A tryptophan, the only aromatic residue of the site, sits in a loop just past the end of a helix on an archaeal MIP18 family-like domain-containing protein. That helix, the loop and a neighbouring strand form the surface addressed here by a 119-residue nanobody. All structures and outcomes below are computed predictions, and none has been checked by experiment.

Target sequence: MSGGAMSEKKRRASLLQVASLLKAWPEPHGQNELNIKAVDLNDGLLRIAIEPSRSQCPCCLLDLAYLRTKLAKKKGIDNVHIEVMGVPAANRWTKSLNR

Starting nanobody: EVQLVESGGGVVQPGGSLRLSCAASGSISSNNFMAWYRQAPGKQRELVALIFMGVTTSSADSVKGRFTISRVNAKDTVYLQMNSLRPEDTALYYCYMFPLGSPDGPDYWGQGTLVTVSS

Numbering runs sequentially along each chain and follows no antibody scheme. At the start, binder F33, L50, F52 and F98 cover the helix face formed by target L15, L16, A19 and K23. CDR2 also reaches target V39 and D40 on the strand, and binder residues 57 to 61 make polar contacts with target E8, R11 and R12. The CDR3 backbone hydrogen-bonds to target L22 and K23 at the helix's far end. Each trial applies its swaps to the parent, meaning the best design so far.

Trial 1 is S59R+G105Y, after which predicted binding deteriorates sharply. In the parent, binder S59 bonds to target R12 through its backbone, and binder G105 only grazes target K23. The variant cannot be placed reliably on the target. Charge repulsion near R12 and crowding in CDR3 are both plausible, but the two swaps cannot be judged separately.

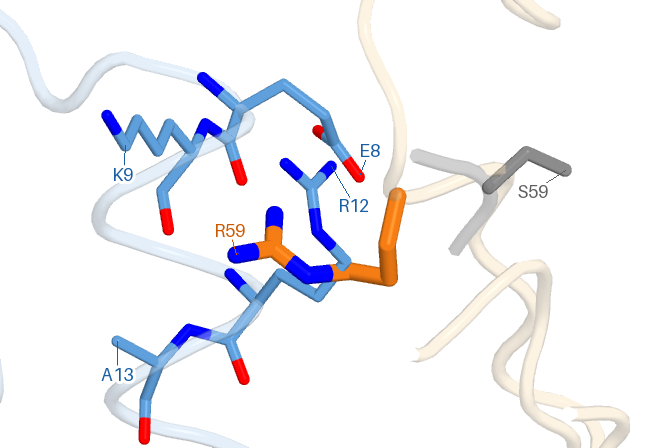
Binder S59R is overlaid on the parent's pose near target E8, K9, R12 and A13, with the old side chain gray, the new one orange and target residues blue. The close-ups each come from a single predicted structure, whose polar contacts are dashed; the description keeps to bonds found in a majority of the models.

In trial 2, the F52K variant is predicted to engage the target far less strongly than the parent does. Binder F52 lies against target L15, A19 and V39, a nonpolar patch between helix and strand. With lysine, no dependable binding mode emerges, probably because a charge is costly to bury there.

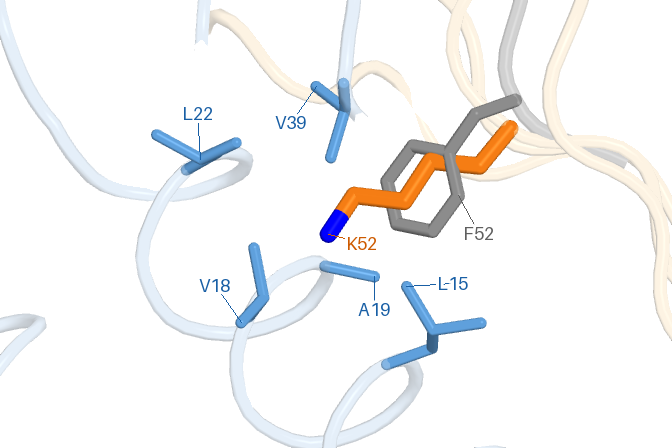
Binder F52K is overlaid on the parent's pose beside target L15, V18, A19, L22 and V39.

Trial 3, F52I+F98G: modelled binding deteriorates greatly versus the parent. The swaps remove the ring on target L15, A19 and V39 and the ring on target A19 and K23, and the variant's position becomes uncertain. Lost nonpolar cover over the helix is a likely cause, though each swap's share is unknown.

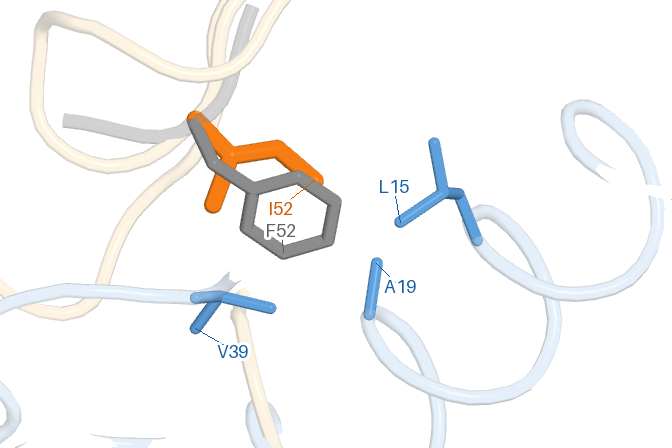
Binder F52I is overlaid on the parent's pose beside target L15, A19 and V39.

Trial 4 is G101F+G105L, after which predicted binding improves greatly. Binder G101 offers only backbone hydrogen bonds, to target L22 and K23. F101 keeps the bond to L22 and sets its ring among target L22, W25, E27, L34 and I36, while binder L105 gains a backbone bond to K23. Elsewhere, binder N31 trades its bond to target N35 for one to the L34 backbone, and binder M53 leaves target A38 and V39. Filling a largely nonpolar pocket plausibly helps, but neither swap is tested alone. Both carry forward.

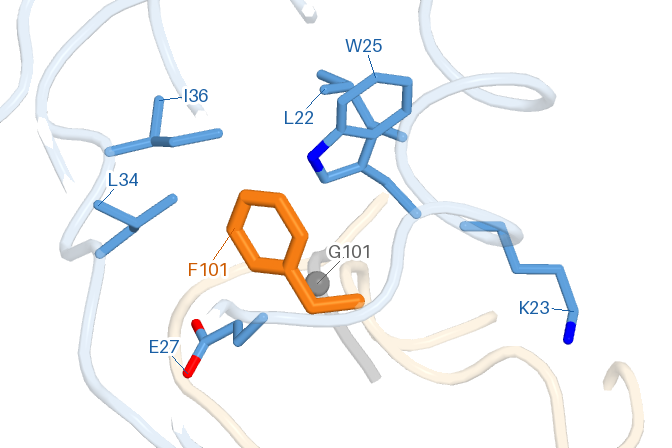
Binder G101F is shown with target L22, K23, W25, E27, L34 and I36.

In trial 5, the F98L variant is expected to engage the target more strongly than the parent does. Leucine touches the same target residues as the ring, A19 and K23. The gains are elsewhere: binder L100 settles against target A19 and I36, and binder T56 recovers the hydrogen bond to target D40 seen at the start. The smaller side chain may let CDR3 seat more closely. F98L joins the parent.

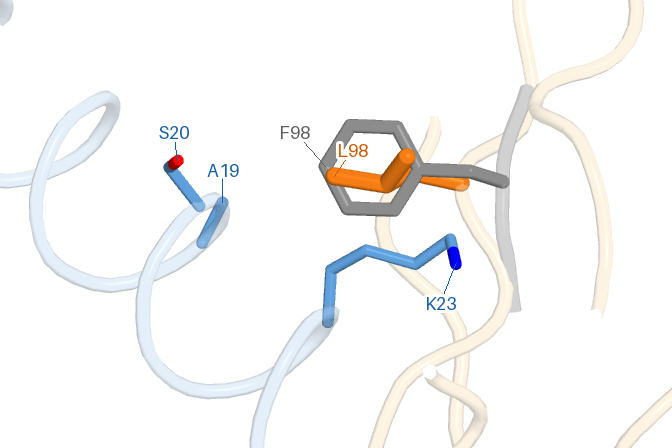
Binder F98L is shown with target A19, S20 and K23.

Trial 6, N31Y: computed binding falls steeply versus the parent. Binder N31, in CDR1, hydrogen-bonds to the backbone of target L34 and I36 and rests against I36. A short amide suits an exposed strand edge, whereas tyrosine is probably too long to make the same bonds. The variant has no trustworthy placement.

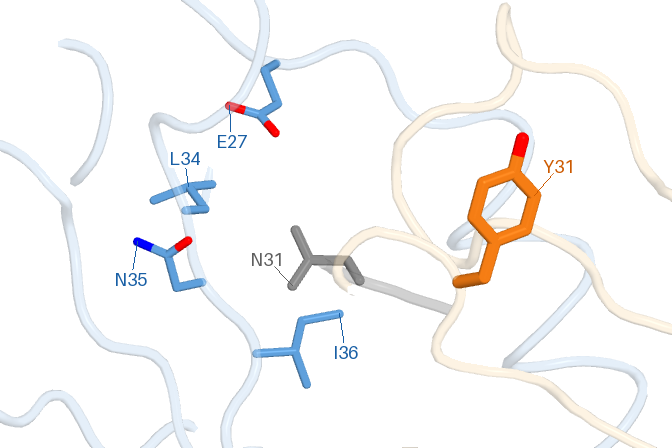
Binder N31Y is overlaid on the parent's pose near target E27, L34, N35 and I36.

Trial 7 is T56I, after which predicted binding deteriorates sharply. Isoleucine still touches target L15, V39 and D40, but lacks the hydroxyl that bonds to the V39 backbone and to D40. Binder L47, L50 and L100 also lose contact with target L16, L15 and I36, respectively. The threonine's hydrogen bonds appear to matter more than added nonpolar surface.

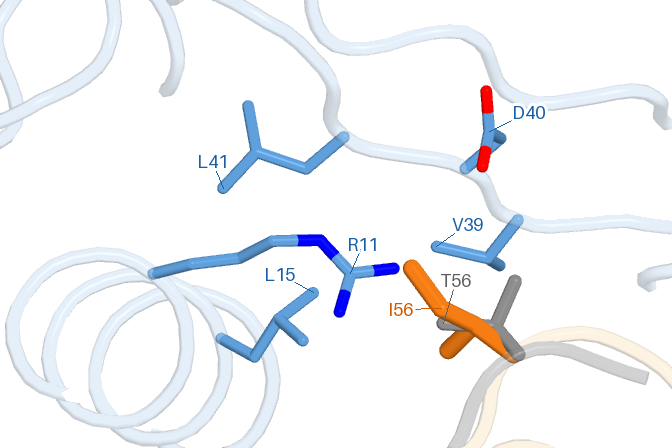
Binder T56I is shown with target R11, L15, V39, D40 and L41.

In trial 8, the L50T variant is predicted to engage the target much less strongly than the parent does. Binder L50 meets target L15 and L16, leucine against leucine. Threonine is shorter and partly polar, so it probably covers them poorly, and no well-defined complex results.

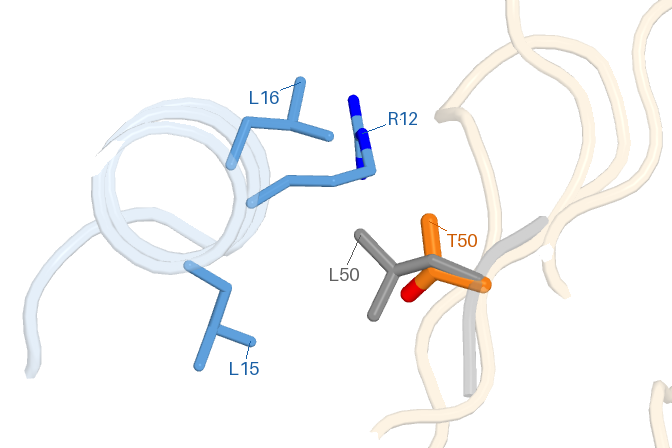
Binder L50T is overlaid on the parent's pose beside target R12, L15 and L16.

Trial 9, F101L: modelled binding holds steady versus the parent. Leucine keeps the backbone bond to target L22 and still touches target W25, E27 and I36, but gives up the ring's packing against L22, L34 and L67. Binder S58 gains a hydrogen bond to target R12, while binder L50 loses target L15. Partial filling of the pocket seems to suffice. The parent keeps F101.

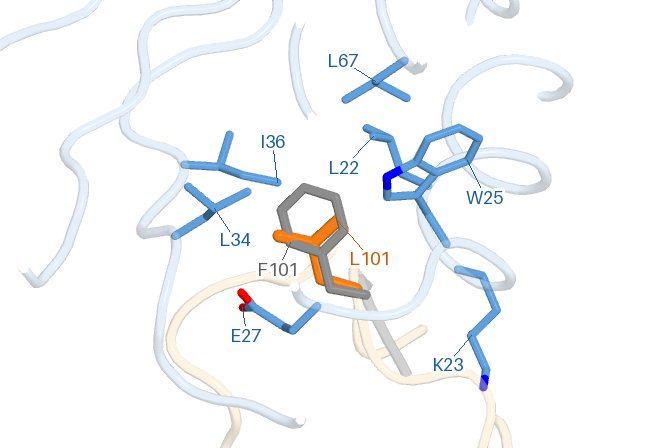
Binder F101L is shown with target L22, K23, W25, E27, L34, I36 and L67.

Trial 10 is M53P, after which predicted binding improves. Proline preserves methionine's contact with target I36, and the binder backbone here now hydrogen-bonds to the backbone of target V39. Binder L100 also reaches target K23, and binder F101 reaches target I50. Proline restricts the backbone and may hold CDR2 in a shape that matches the strand. M53P carries forward.

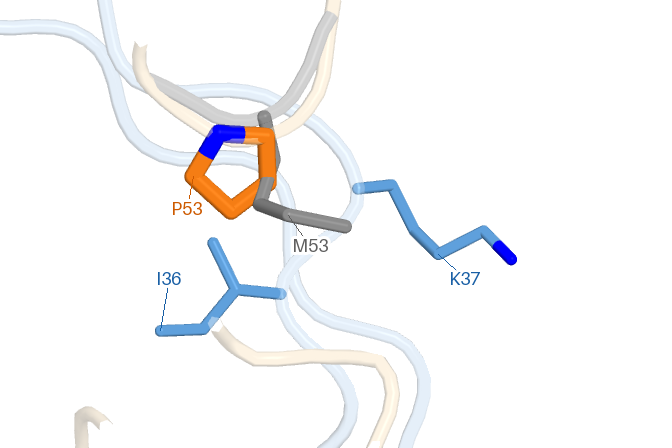
Binder M53P is shown with target I36 and K37.

In trial 11, the L98E+P103A variant is expected to engage the target far less strongly than the parent does. Binder L98 rests on target A19 and K23, and binder P103 on target A24, W25 and P26. In the variant, E98 instead touches and hydrogen-bonds to target Y66, outside the site, while A103 has no lasting contact and F101 loses target I50. This suggests a displaced binder, for which either swap could be responsible.

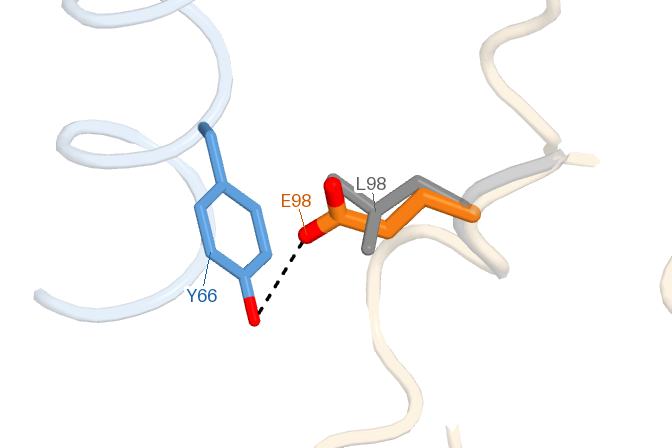
Binder L98E is shown near target Y66, with the parent overlaid on the variant's pose.

Trial 12, S102H: computed binding is level with the parent's. Binder residue 102 holds target K23 through its backbone, which histidine does too. The new side chain adds a hydrogen bond to target N32 and binder P99 gains contact with K23, but binder P53 loses its bond to target V39. These changes may offset one another, and S102 stays.

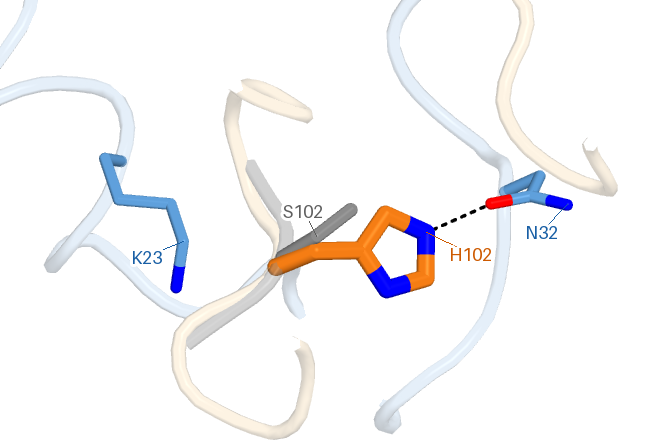
Binder S102H is shown with target K23 and N32.

Trial 13 is L50G, after which predicted binding deteriorates greatly. In this parent, binder L50 touches target L16, and without its side chain the nanobody finds no reliable position. As with threonine, a gap over the helix is the likely problem, and glycine may also loosen the binder's own strand.

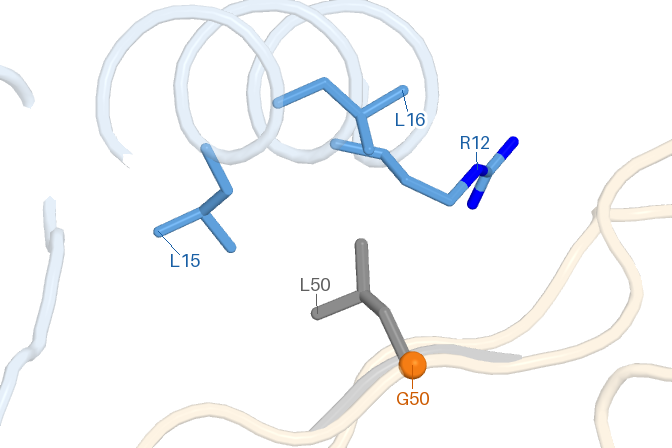
Binder L50G is overlaid on the parent's pose beside target R12, L15 and L16.

In trial 14, the L98E variant is predicted to engage the target far less strongly than the parent does. Glutamate loses leucine's contacts with target A19 and K23 and finds no stable partner. Binder L47 and L50 come off target L16, and binder F101 off target I50. This swap is thus damaging even without P103A. Although K23 is positively charged, the spot beside it seems to call for nonpolar contact with the alanine and the lysine's hydrocarbon stem.

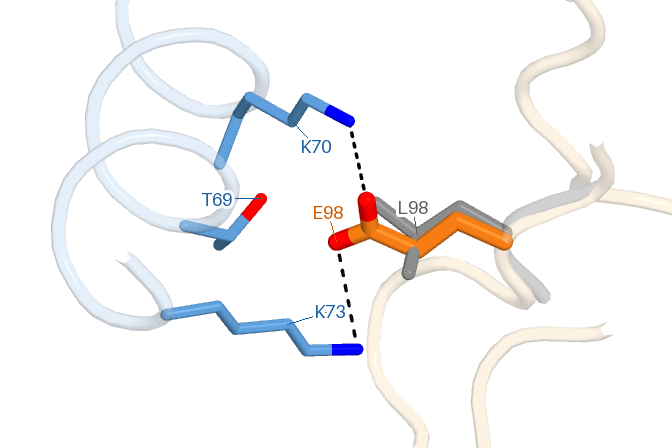
Binder L98E is shown near target T69, K70 and K73, with the parent overlaid on the variant's pose.

Trial 15, P99L: modelled binding holds steady versus the parent. Proline and leucine each merely brush target K23, which probably explains the tolerance. Binder T56 loses its packing against target V39, and binder L100 against K23, at no evident cost. The parent keeps P99.

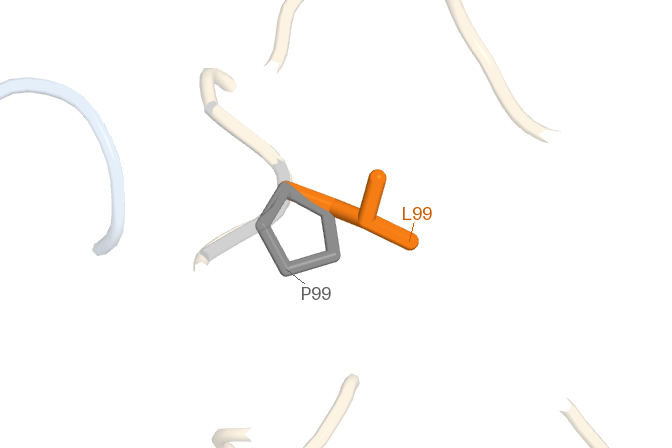
Binder P99L is shown, with no target residue near enough to draw.

Trial 16 is F52Y+S102D, after which predicted binding deteriorates sharply. In the parent, binder F52 sits among target L15, V18, A19 and V39, and the backbone of binder S102 bonds to target K23. The variant cannot be positioned with any certainty. A hydroxyl in the nonpolar patch is a reasonable suspect, but the new aspartate may also contribute.

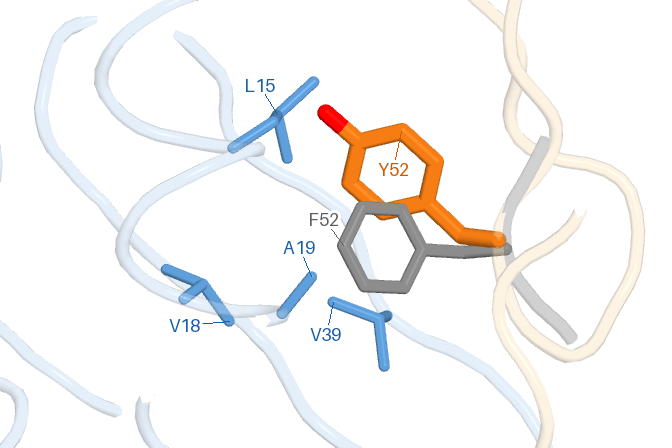
Binder F52Y is overlaid on the parent's pose beside target L15, V18, A19 and V39.

In trial 17, the L50Y+T56V variant is expected to engage the target less strongly than the parent does. Binder Y50 lies against target R12 and L15 instead of L16. Binder V56 still touches target V39 and D40 but no longer hydrogen-bonds to them. The backbone bonds from binder P53 to V39 and from binder T57 to target R11 also disappear. The missing hydroxyl echoes T56I, though the tyrosine's own effect is unresolved.

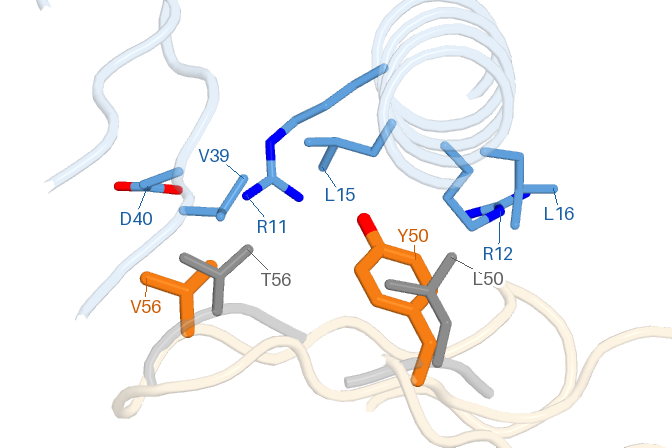
Binder L50Y+T56V is shown with target R11, R12, L15, L16, V39 and D40.

Trial 18, S59Y: computed binding stays comparable to the parent's. Binder residue 59 bonds to target R12 through its backbone, and tyrosine retains that bond. Bulk here therefore seems an unlikely explanation for trial 1, leaving the arginine's charge and G105Y as candidates. S59 stays.

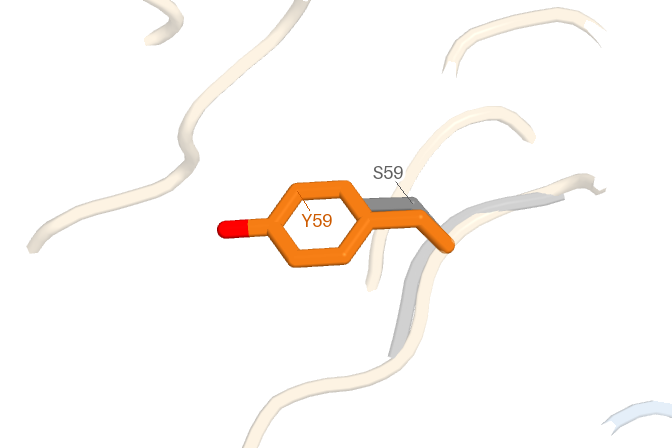
Binder S59Y is shown, with no target residue close enough to include.

Trial 19 is F52E, after which predicted binding deteriorates greatly. Glutamate forms a salt bridge with target R11 and still touches target L15, but abandons V18, A19 and V39. Binder F33 and L47 lose target L16, and binder T56 loses its bond to the V39 backbone. New contacts from binder P53 to V39 and from binder P99 to target K23 do not compensate. A salt bridge appears to be a poor exchange for a ring covering the nonpolar patch.

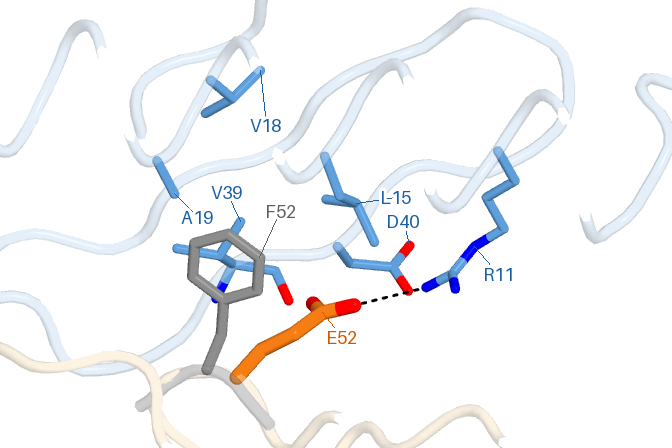
Binder F52E is shown with target R11, L15, V18, A19, V39 and D40.

The best design overall is M53P+F98L+G101F+G105L. It is predicted to bind far better than the starting nanobody, and its interface is modelled with confidence.

Final nanobody: EVQLVESGGGVVQPGGSLRLSCAASGSISSNNFMAWYRQAPGKQRELVALIFPGVTTSSADSVKGRFTISRVNAKDTVYLQMNSLRPEDTALYYCYMLPLFSPDLPDYWGQGTLVTVSS

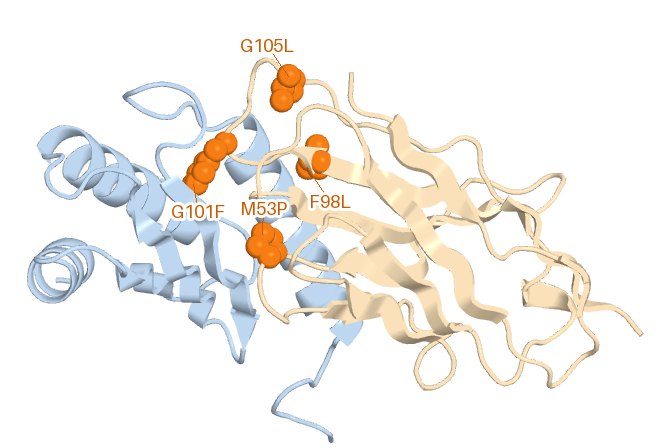
The whole final complex is shown with the target pale blue, the binder pale orange and the side chains that differ from the start as orange spheres.

The predictions favor a binder that covers the target's helix face with nonpolar side chains. That means phenylalanine at binder position 52 over target L15, V18, A19 and V39, leucine at 50 on target L16, and leucine in preference to phenylalanine at 98 on target A19 and K23. They also favor phenylalanine or leucine at 101, in the pocket beside target W25, with the caveat that the gain from filling it comes together with leucine at 105.

Along the target's strand, the favored contacts are precise hydrogen bonds: asparagine at binder position 31 to the backbone of L34 and I36, the backbone of proline at 53 to V39, and threonine at 56 to V39 and D40. Binder positions 59, 99 and 102, which act through the backbone or hardly touch the target, each tolerate a larger residue without predicted benefit. The swaps to avoid are those that put a charge at 52 or a glutamate at 98, shrink 50, place a bulky ring at 31 or remove the hydroxyl at 56.